Substitutions in an antibody Fv against a VbhA antitoxin domain

A leucine near the end of a helix marks the site on this target, an antitoxin VbhA domain-containing protein from Sphingobium. Both chains of the starting antibody Fv meet it, the heavy chain by packing against it and the light chain by a hydrogen bond to its backbone. All structures and binding outcomes here are computed predictions, not laboratory measurements.

Target sequence: MSMSDPMKFASQASEMSDREIFDSIHAVGSGENDRDFNTAIFDEAQLRGMLSASEVDAIMASDRSAD

Starting Fv: VH: QVQLVQSGAEVKKPGSSVKVSCKASGYTDSFSSIEWVRQAPGQGLEWMGIILFKSGKTDYNQRFKGRVTITADESTSTAYMELSSLRSEDTAVYYCARQPDGGQWVLGLWGQGTLVTVSS VL: DIVMTQTPLSLSVTPGQPASISCRSSQSLLRVDGNTKLHWYLQKPGQSPQLLIYEVSNRFSGVPDRFSGSGSGTDFTLKISRVEAEDVGVYYCMQTLENPKTFGQGTKLEIK

Folding the sequences together gives this model.
Amino acid sequence: MSMSDPMKFASQASEMSDREIFDSIHAVGSGENDRDFNTAIFDEAQLRGMLSASEVDAIMASDRSAD
Amino acid sequence: QVQLVQSGAEVKKPGSSVKVSCKASGYTDSFSSIEWVRQAPGQGLEWMGIILFKSGKTDYNQRFKGRVTITADESTSTAYMELSSLRSEDTAVYYCARQPDGGQWVLGLWGQGTLVTVSS
Amino acid sequence: DIVMTQTPLSLSVTPGQPASISCRSSQSLLRVDGNTKLHWYLQKPGQSPQLLIYEVSNRFSGVPDRFSGSGSGTDFTLKISRVEAEDVGVYYCMQTLENPKTFGQGTKLEIK
């Protein structure tokens, strides 16, 4: 049995390279990815110090608009 | 203006635990984090870990794996660091820190520090 | 873990004279976004660390322009053009490219 989608995405994000995380951030505004996946990517980026809280807020606002 | 206010100094015996609090006053950022750094007397700075307030997700320095637990209470804007199985070498000042509001992803805002003394 | 090595570990400076502190990392601190994750802190006696310079060369708010940072890759320098009495303390470089975040050993600056 796979983990639930949020836990699966959290585990996946923790194993991604910095490049993969950055590429996934750039794809958020497209609306192509699962919302729970994007949340896991943002959490991982913040844990790594790749994004500020204000940058995440701005990207999340754009993603809601695309939805 | 955001301030980080930490709990007061503690004296502990070896083998016990300590829990230090860090309250962020004036803070409303939904994606905020708190990081913990310690400094033994006369020594340098050592990063312990990070918590994201909203999700509760953490990452720890593996040096402390199994002994450090970082938690947060979003409703009170307070983070906690608990260090268990204390040893004399855990005597240090413990700091919480975070990025500035609207600012750079860097530790620009620091609490006042909490001295924890571990002695028999 | 990324090892951060500072030189010198101690520095005694006549007021008004320049000071220079070196920091070397065990691997490049260049992140894939083009930013280099090297920062400088000052810890004045009895105080918490305070941020001086972030991402190599950017002065943090309120930091005097006599402080400057430079470098790339693995080799970084903090300069103080004219040392003042309030600059006394321990200077640390810090990397935030990878967790655990790590600091240099510190450079104690004193006035002669």

Antibody residues carry the prefix H: (heavy chain) or L: (light chain), and residues without a prefix belong to the target. Numbering is sequential along each chain and follows no antibody scheme.

The leucine is Leu47, which shares its helix with Asp43, Gln46 and Arg48. A loop from Gly49 to Ser52 leads into a helix bearing Ala53, Val56, Asp57 and Met60. Another helical stretch presents Asp18, Arg19 and Phe22.

Variant 1. Alanine goes in place of H:Trp105, a CDR-H3 residue that rests against Gly49 and Ser52. The predicted effect on binding is favorable, and this becomes the best design so far. Alanine keeps only the Ser52 contact, while H:Asp29 now reaches Ala53. Removing the bulky indole may let the heavy chain settle better against the target.

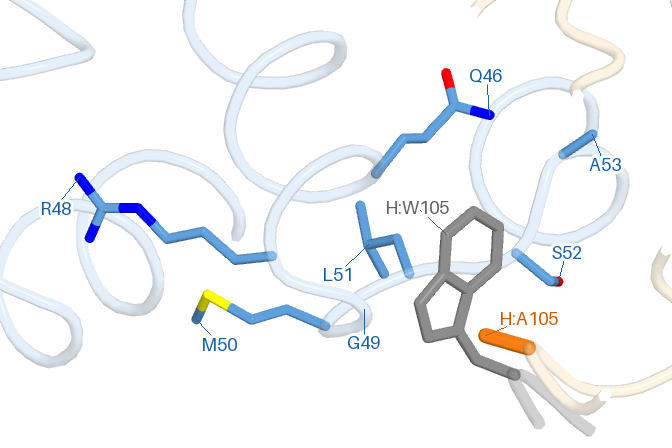
Alanine (orange) in place of H:Trp105 (gray), with target residues including Gly49, Ser52 and Ala53 in blue. Here and below, any dashes link polar atoms that lie close in one sampled model; the text goes by what most predictions agree on, which may be fewer bonds.

Variant 2. Tyrosine goes in place of L:Lys101 in CDR-L3, which has no lasting contact with the target. The prediction places this variant far below the best design so far. Tyrosine only grazes Leu47, Arg48 and Gly49, while H:Asp29 loses Ala53 and H:Phe31 loses Met60. The ring may shift the whole Fv while offering little in return.

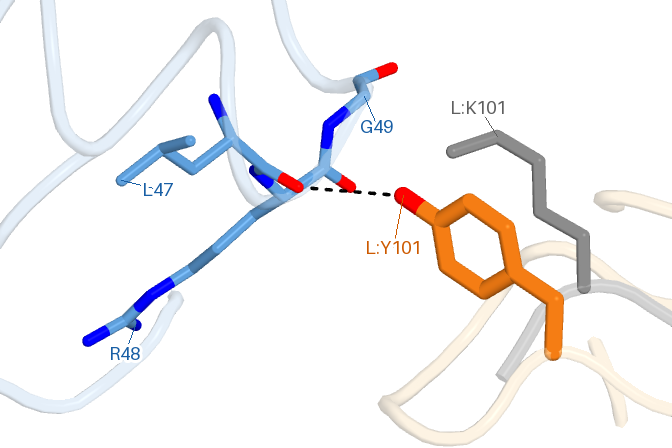
Tyrosine in place of L:Lys101, with Leu47, Arg48 and Gly49.

Variant 3. Tyrosine goes in place of H:Phe31 in CDR-H1, which lies against Ala53, Val56, Asp57 and Met60 and makes a backbone hydrogen bond to Gln46. The substitution is expected to be neutral for binding and is not kept. Most contacts persist, although the one with Ala53 and a hydrogen bond from H:Ser30 to Asp57 disappear. This helix face seems to accept either ring.

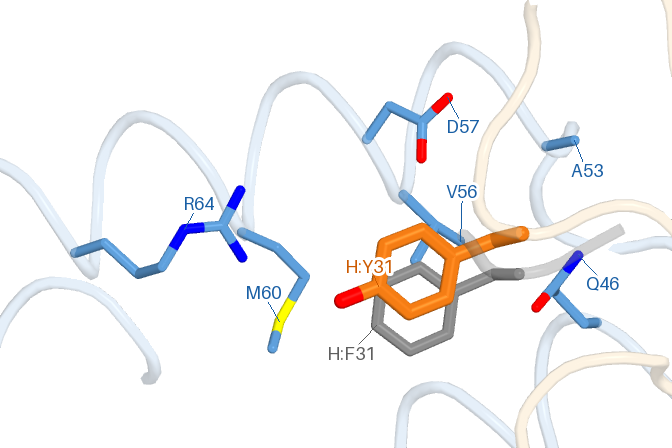
Tyrosine in place of H:Phe31, with Gln46, Ala53, Val56, Asp57 and Met60.

Variant 4. This variant has tryptophan in place of H:Phe31, tyrosine in place of H:Ser55 and valine in place of H:Gln99. The phenylalanine covers the Val56 helix face, the CDR-H2 serine brushes Asp43, and the CDR-H3 glutamine touches Ser52 and Ala53, hydrogen-bonding to the latter's backbone. Carrying all three, the modelled complex appears far less stable than the best design so far. No reliable arrangement emerges, so crowding by the larger rings and loss of the glutamine's bond remain only possibilities.

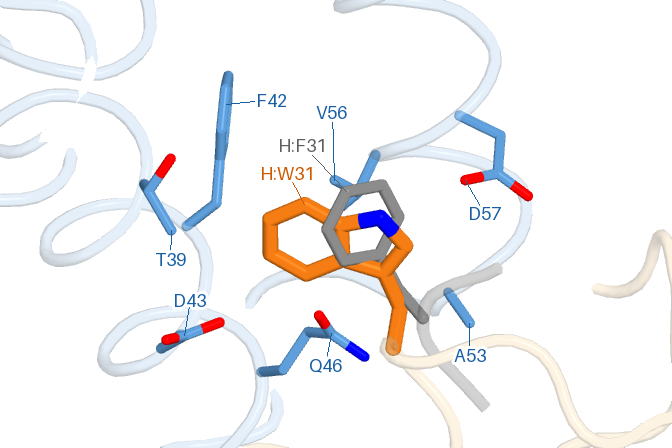
Tryptophan in place of H:Phe31, with target residues including Phe42, Gln46 and Val56.

Variant 5. Histidine goes in place of H:Lys54, a CDR-H2 residue without a persistent target contact. Under this substitution, the interface is predicted to become neither stronger nor weaker, and variant 1 remains the best design so far. Histidine finds no steady partner either, which may explain the indifference, although the bond from H:Ser30 to Asp57 is lost.

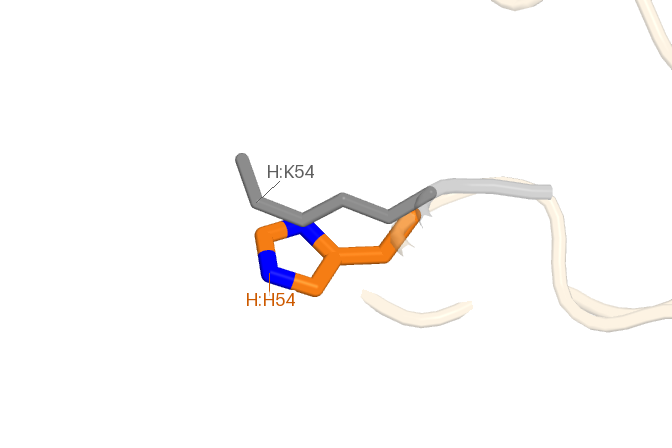
Histidine in place of H:Lys54, with no target residue near enough to be drawn.

Variant 6. Asparagine goes in place of L:Val32, which sits against Arg19 and Phe22 from CDR-L1. The computed effect on binding is unfavorable. Asparagine retains only Phe22, and the heavy chain loses contacts with Ala53 and Met60. A polar amide probably suits the phenyl ring and the arginine's aliphatic stem less well than valine does.

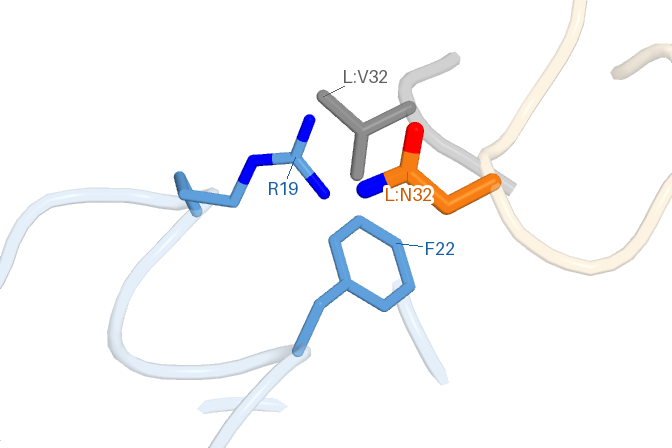
Asparagine in place of L:Val32, with Arg19 and Phe22.

Variant 7. Valine goes in place of H:Leu52, which contacts Asp43, Gln46 and Leu47 from CDR-H2, and glutamate in place of L:Asp33, which contacts Phe22 from CDR-L1. Modelled against the target, the pair falls below the best design so far. Glutamate keeps Phe22, but valine no longer reaches Asp43. H:Ser55 gains a hydrogen bond to Asp43 as H:Ser30 loses its bond to Asp57. Reduced packing by the shorter valine is plausible, though neither substitution is tested alone.

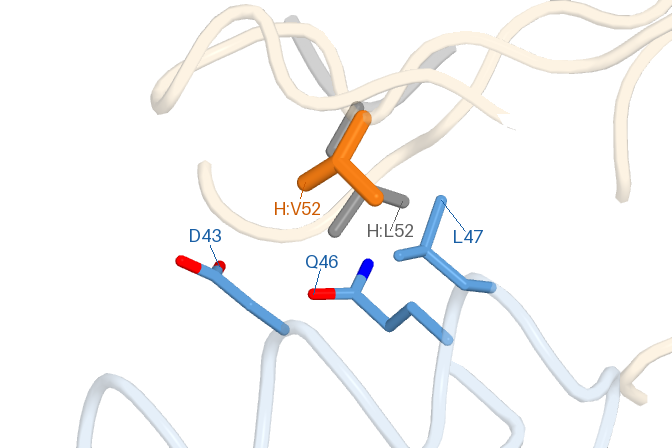
Valine in place of H:Leu52, with Asp43, Gln46 and Leu47.

Variant 8. Serine in place of H:Asp29 joins tyrosine in place of H:Phe31 and histidine in place of H:Lys54. The CDR-H1 aspartate touches Ala53 and lies near the like charge of Asp57, the phenylalanine covers the same helix, and the lysine has no steady partner. The combination is predicted to benefit binding and becomes the best design so far. H:Ser29 takes over from H:Ser30 in hydrogen-bonding to Asp57, H:Tyr31 keeps the phenylalanine's contacts, and H:His54 now bonds to Asp43. Since the latter two substitutions are neutral singly, relief of charge repulsion is a likely contributor, but the three may act together.

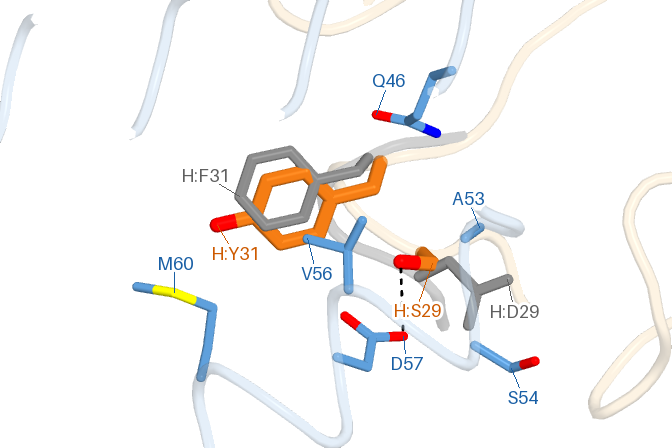
Tyrosine in place of H:Phe31 and serine in place of H:Asp29, with target residues including Ala53, Val56, Asp57 and Met60.

Variant 9. Isoleucine goes in place of H:Gln99, which touches Ser52 and Ala53 and bonds to the Ala53 backbone. With isoleucine, the modelled complex appears less stable than the best design so far. Only the Ser52 contact survives at this position, and a new contact between H:Ala105 and Leu51 does not seem to compensate. The likely cost is the hydrogen bond, which a hydrocarbon side chain cannot make.

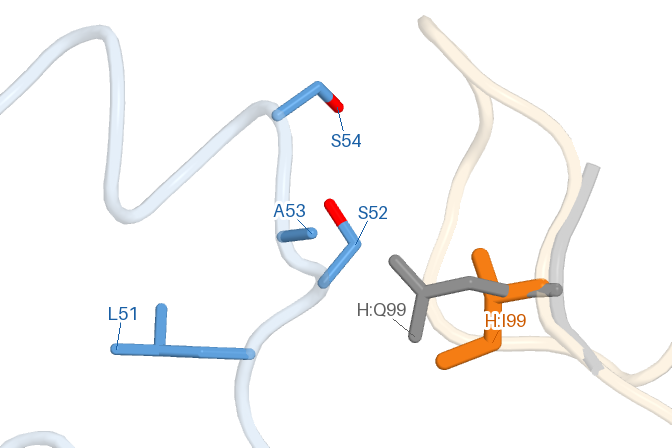
Isoleucine in place of H:Gln99, with Leu51, Ser52, Ala53 and Ser54.

Variant 10. Valine goes in place of H:Ser55, which only skims Asp43. Under this substitution, the interface is expected to become weaker. Valine hardly engages Asp43 either, but nearby H:Lys57 gives up its packing and salt bridge with that residue and rests on Leu47. The branched, nonpolar side chain may disturb its neighbor's charge pairing.

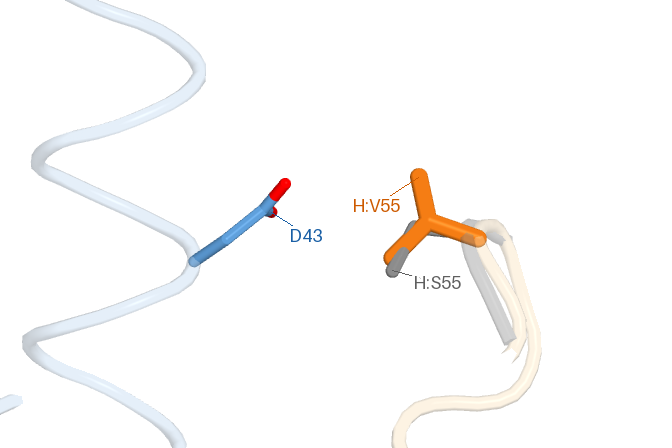
Valine in place of H:Ser55, with Asp43.

Variant 11. Lysine goes in place of H:Leu52, and glutamine in place of L:Arg31. The leucine lies on Asp43, Gln46 and Leu47, while the CDR-L1 arginine touches Met50 and hydrogen-bonds to the backbone of Arg48 and Gly49. The predicted effect on binding is strongly unfavorable, and the Fv has no dependable placement. Burying a charge against Leu47 could be responsible, as could removing the arginine from the helix end, where exposed carbonyls welcome a positive donor.

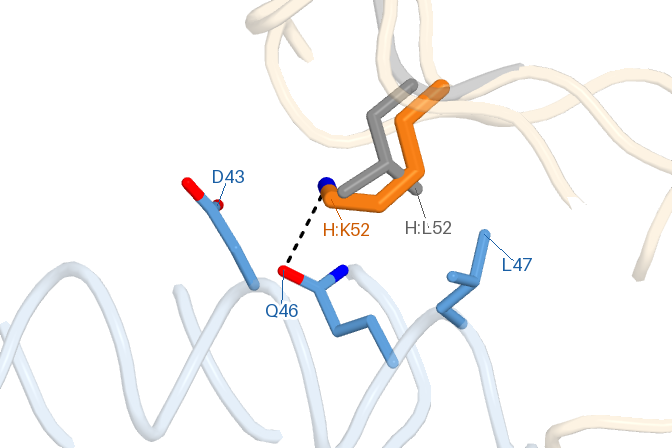
Lysine in place of H:Leu52, with Asp43, Gln46 and Leu47.

Variant 12. Histidine goes in place of H:Tyr27, which grazes Asp57 from CDR-H1, and isoleucine in place of L:Asp33, which touches Phe22. The calculation puts the pair below the best design so far. Histidine makes no stable contact, while isoleucine reaches both Arg19 and Phe22. L:Arg31 gains a salt bridge to Asp18 but loses its Gly49 bond, and the bonds from H:Ser29 to Asp57 and from the H:Gly103 backbone to Ser54 also go. These losses seem to outweigh the gains, and either substitution could cause them.

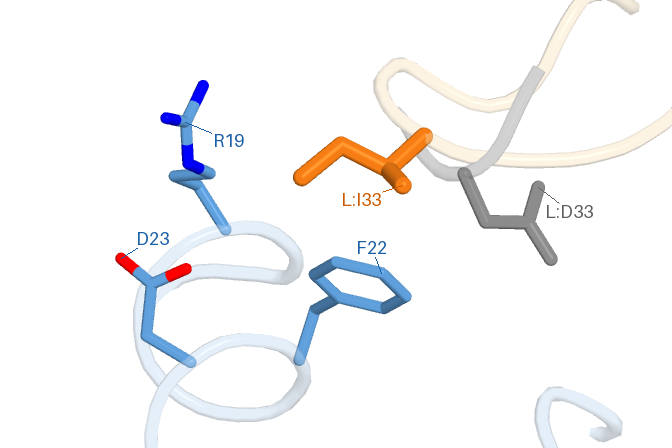
Isoleucine in place of L:Asp33, with Arg19, Phe22 and Asp23.

Variant 13. Phenylalanine goes in place of H:Ser55, at the edge of Asp43, and threonine in place of L:Arg31, the partner of Arg48, Gly49 and Met50. The pair is predicted to be highly detrimental to binding. There is no trustworthy structure to inspect, but threonine is probably too short to reproduce the arginine's bonds, and phenylalanine may crowd the Asp43 region.

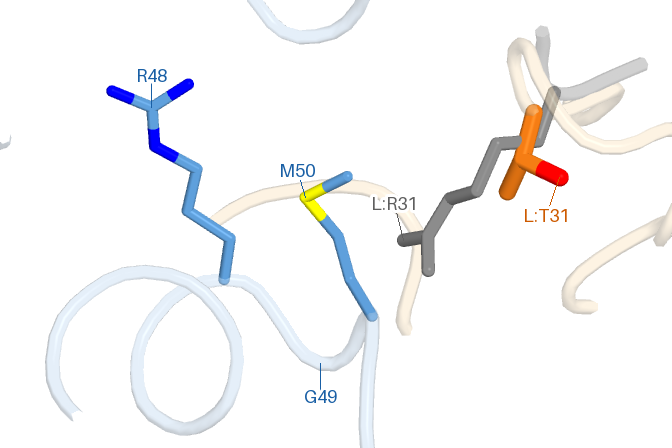
Threonine in place of L:Arg31, with Arg48, Gly49 and Met50.

Variant 14. Phenylalanine returns in place of H:Tyr31 on the Val56 helix face, and tyrosine goes in place of L:Val32, which now contacts Asp18, Arg19 and Phe22. Carrying both, the computed complex appears less stable than the best design so far. Phenylalanine loses Asp57, and the new tyrosine touches and hydrogen-bonds to Arg19 but leaves Asp18 and Phe22. The backbone bond to Ser54 passes from H:Gly103 to H:Gly102. The two heavy-chain rings are about equivalent in variant 3, so losing the valine is the likelier cause, though it is not isolated.

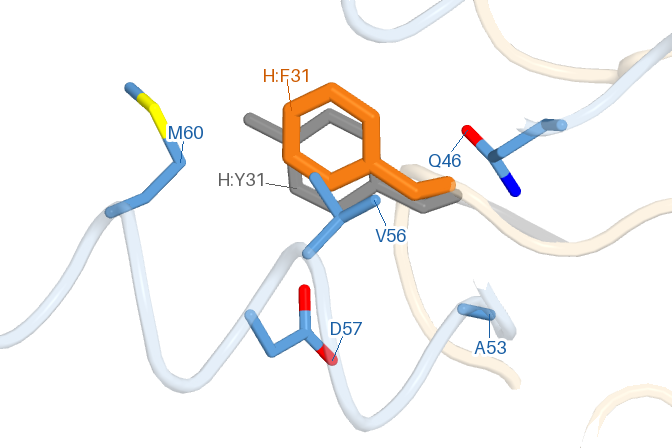
Phenylalanine in place of H:Tyr31, with Gln46, Ala53, Val56, Asp57 and Met60.

Variant 15. Tyrosine goes in place of H:His54, which hydrogen-bonds to Asp43. With this substitution, the interface is predicted to weaken. Tyrosine has no consistent target contact, which suggests that the compact imidazole can position a donor for Asp43 where the longer phenol cannot.

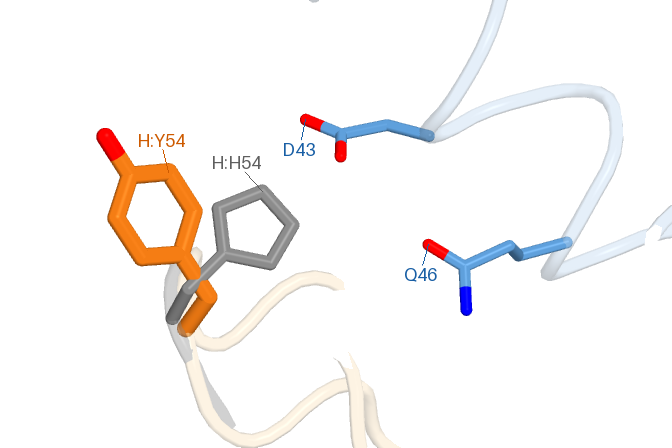
Tyrosine in place of H:His54, with Asp43 and Gln46.

Variant 16. Arginine goes in place of H:Leu52, which covers Asp43, Gln46 and Leu47, and lysine in place of H:Ser55, which brushes Asp43. The computed effect on binding is severely unfavorable, and the arrangement of the complex is uncertain. Although Asp43 is acidic, two long cations may not fit here, and H:Lys57 already supplies a countercharge.

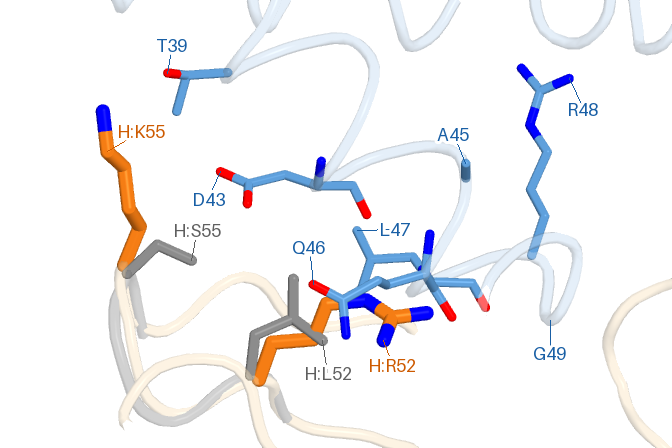
Arginine in place of H:Leu52 and lysine in place of H:Ser55, laid onto the earlier design's pose, with target residues including Asp43, Gln46 and Leu47.

Variant 17. Glutamine goes in place of L:Lys37 in CDR-L1, and glycine in place of L:Leu97 in CDR-L3. The old residues make only glancing contact, with Gly49 and Arg48 respectively. The prediction places the pair above the best design so far, and both are carried forward. Neither new residue steadily touches the target, so the contacts do not explain the gain. Less charge and bulk near Arg48 may help.

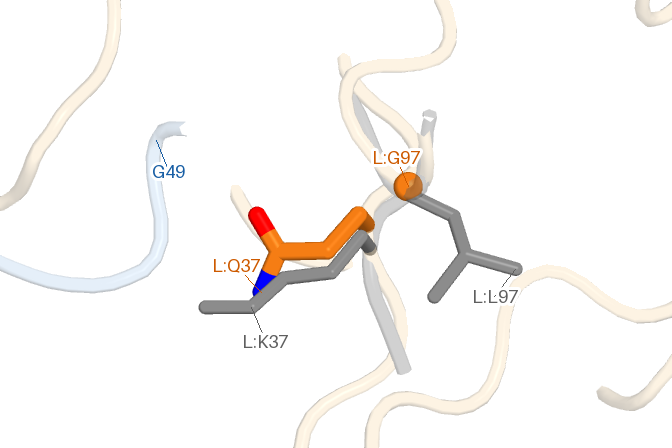
Glycine in place of L:Leu97 and glutamine in place of L:Lys37, with Gly49.

Variant 18. Arginine goes in place of H:Leu52, the partner of Asp43, Gln46 and Leu47, with threonine in place of H:Ser55 beside Asp43. Relative to the best design so far, the pair is expected to be very detrimental to binding, and no reliable placement is found. Every variant with a long cation replacing H:Leu52 fares this way, which suggests a need for nonpolar packing, although each also carries a second substitution.

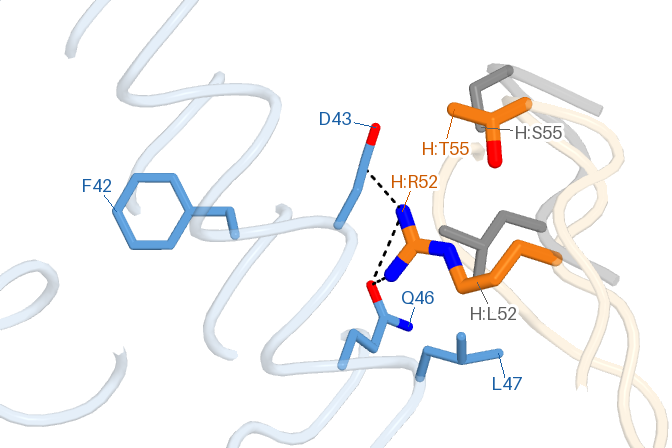
Arginine in place of H:Leu52 and threonine in place of H:Ser55, with Phe42, Asp43, Gln46 and Leu47.

The best design overall is variant 17, which carries H:Ser29, H:Tyr31, H:His54, H:Ala105, L:Gln37 and L:Gly97. Its predicted binding is far better than that of the starting Fv, and its interface is modelled with moderate confidence.

Final Fv: VH: QVQLVQSGAEVKKPGSSVKVSCKASGYTSSYSSIEWVRQAPGQGLEWMGIILFHSGKTDYNQRFKGRVTITADESTSTAYMELSSLRSEDTAVYYCARQPDGGQAVLGLWGQGTLVTVSS VL: DIVMTQTPLSLSVTPGQPASISCRSSQSLLRVDGNTQLHWYLQKPGQSPQLLIYEVSNRFSGVPDRFSGSGSGTDFTLKISRVEAEDVGVYYCMQTGENPKTFGQGTKLEIK

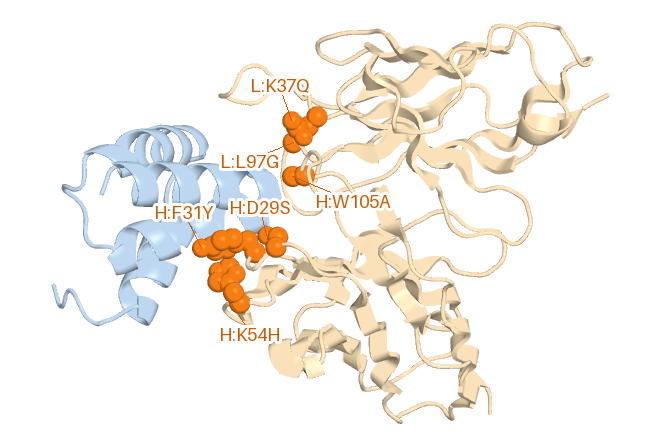
The whole final complex, with the target pale blue, the Fv pale orange and side chains that differ from the start as orange spheres.

Against this target, the predictions favor nonpolar packing on Leu47, supplied by H:Ile50 and H:Leu52, beside polar partners for Asp43, supplied by H:His54 and H:Lys57. On the Val56 and Met60 face they favor an aromatic ring at H:31, either tyrosine or phenylalanine, together with a small, uncharged donor for Asp57 at H:29. Around Ser52 they prefer glutamine at H:99 to bond to the Ala53 backbone and a small side chain at H:105, while the H:Gly103 backbone bonds to Ser52 and Ser54.

In the light chain, the favored design holds the backbone from Leu47 to Gly49 with L:Asn99 and L:Arg31, and sets a compact, nonpolar L:Val32 against Arg19 and Phe22, with L:Asp33 alongside. Glutamine at L:37 and glycine at L:97 are favored as a pair.

The predictions argue against a nonpolar residue at H:99, a side chain larger than serine at H:55, asparagine at L:32, and tyrosine at H:54 or L:101. With less certainty, because the evidence comes from combined substitutions, they also discourage an acid next to Asp57, a positive charge at H:52, a large ring at L:32 and the removal of L:Arg31.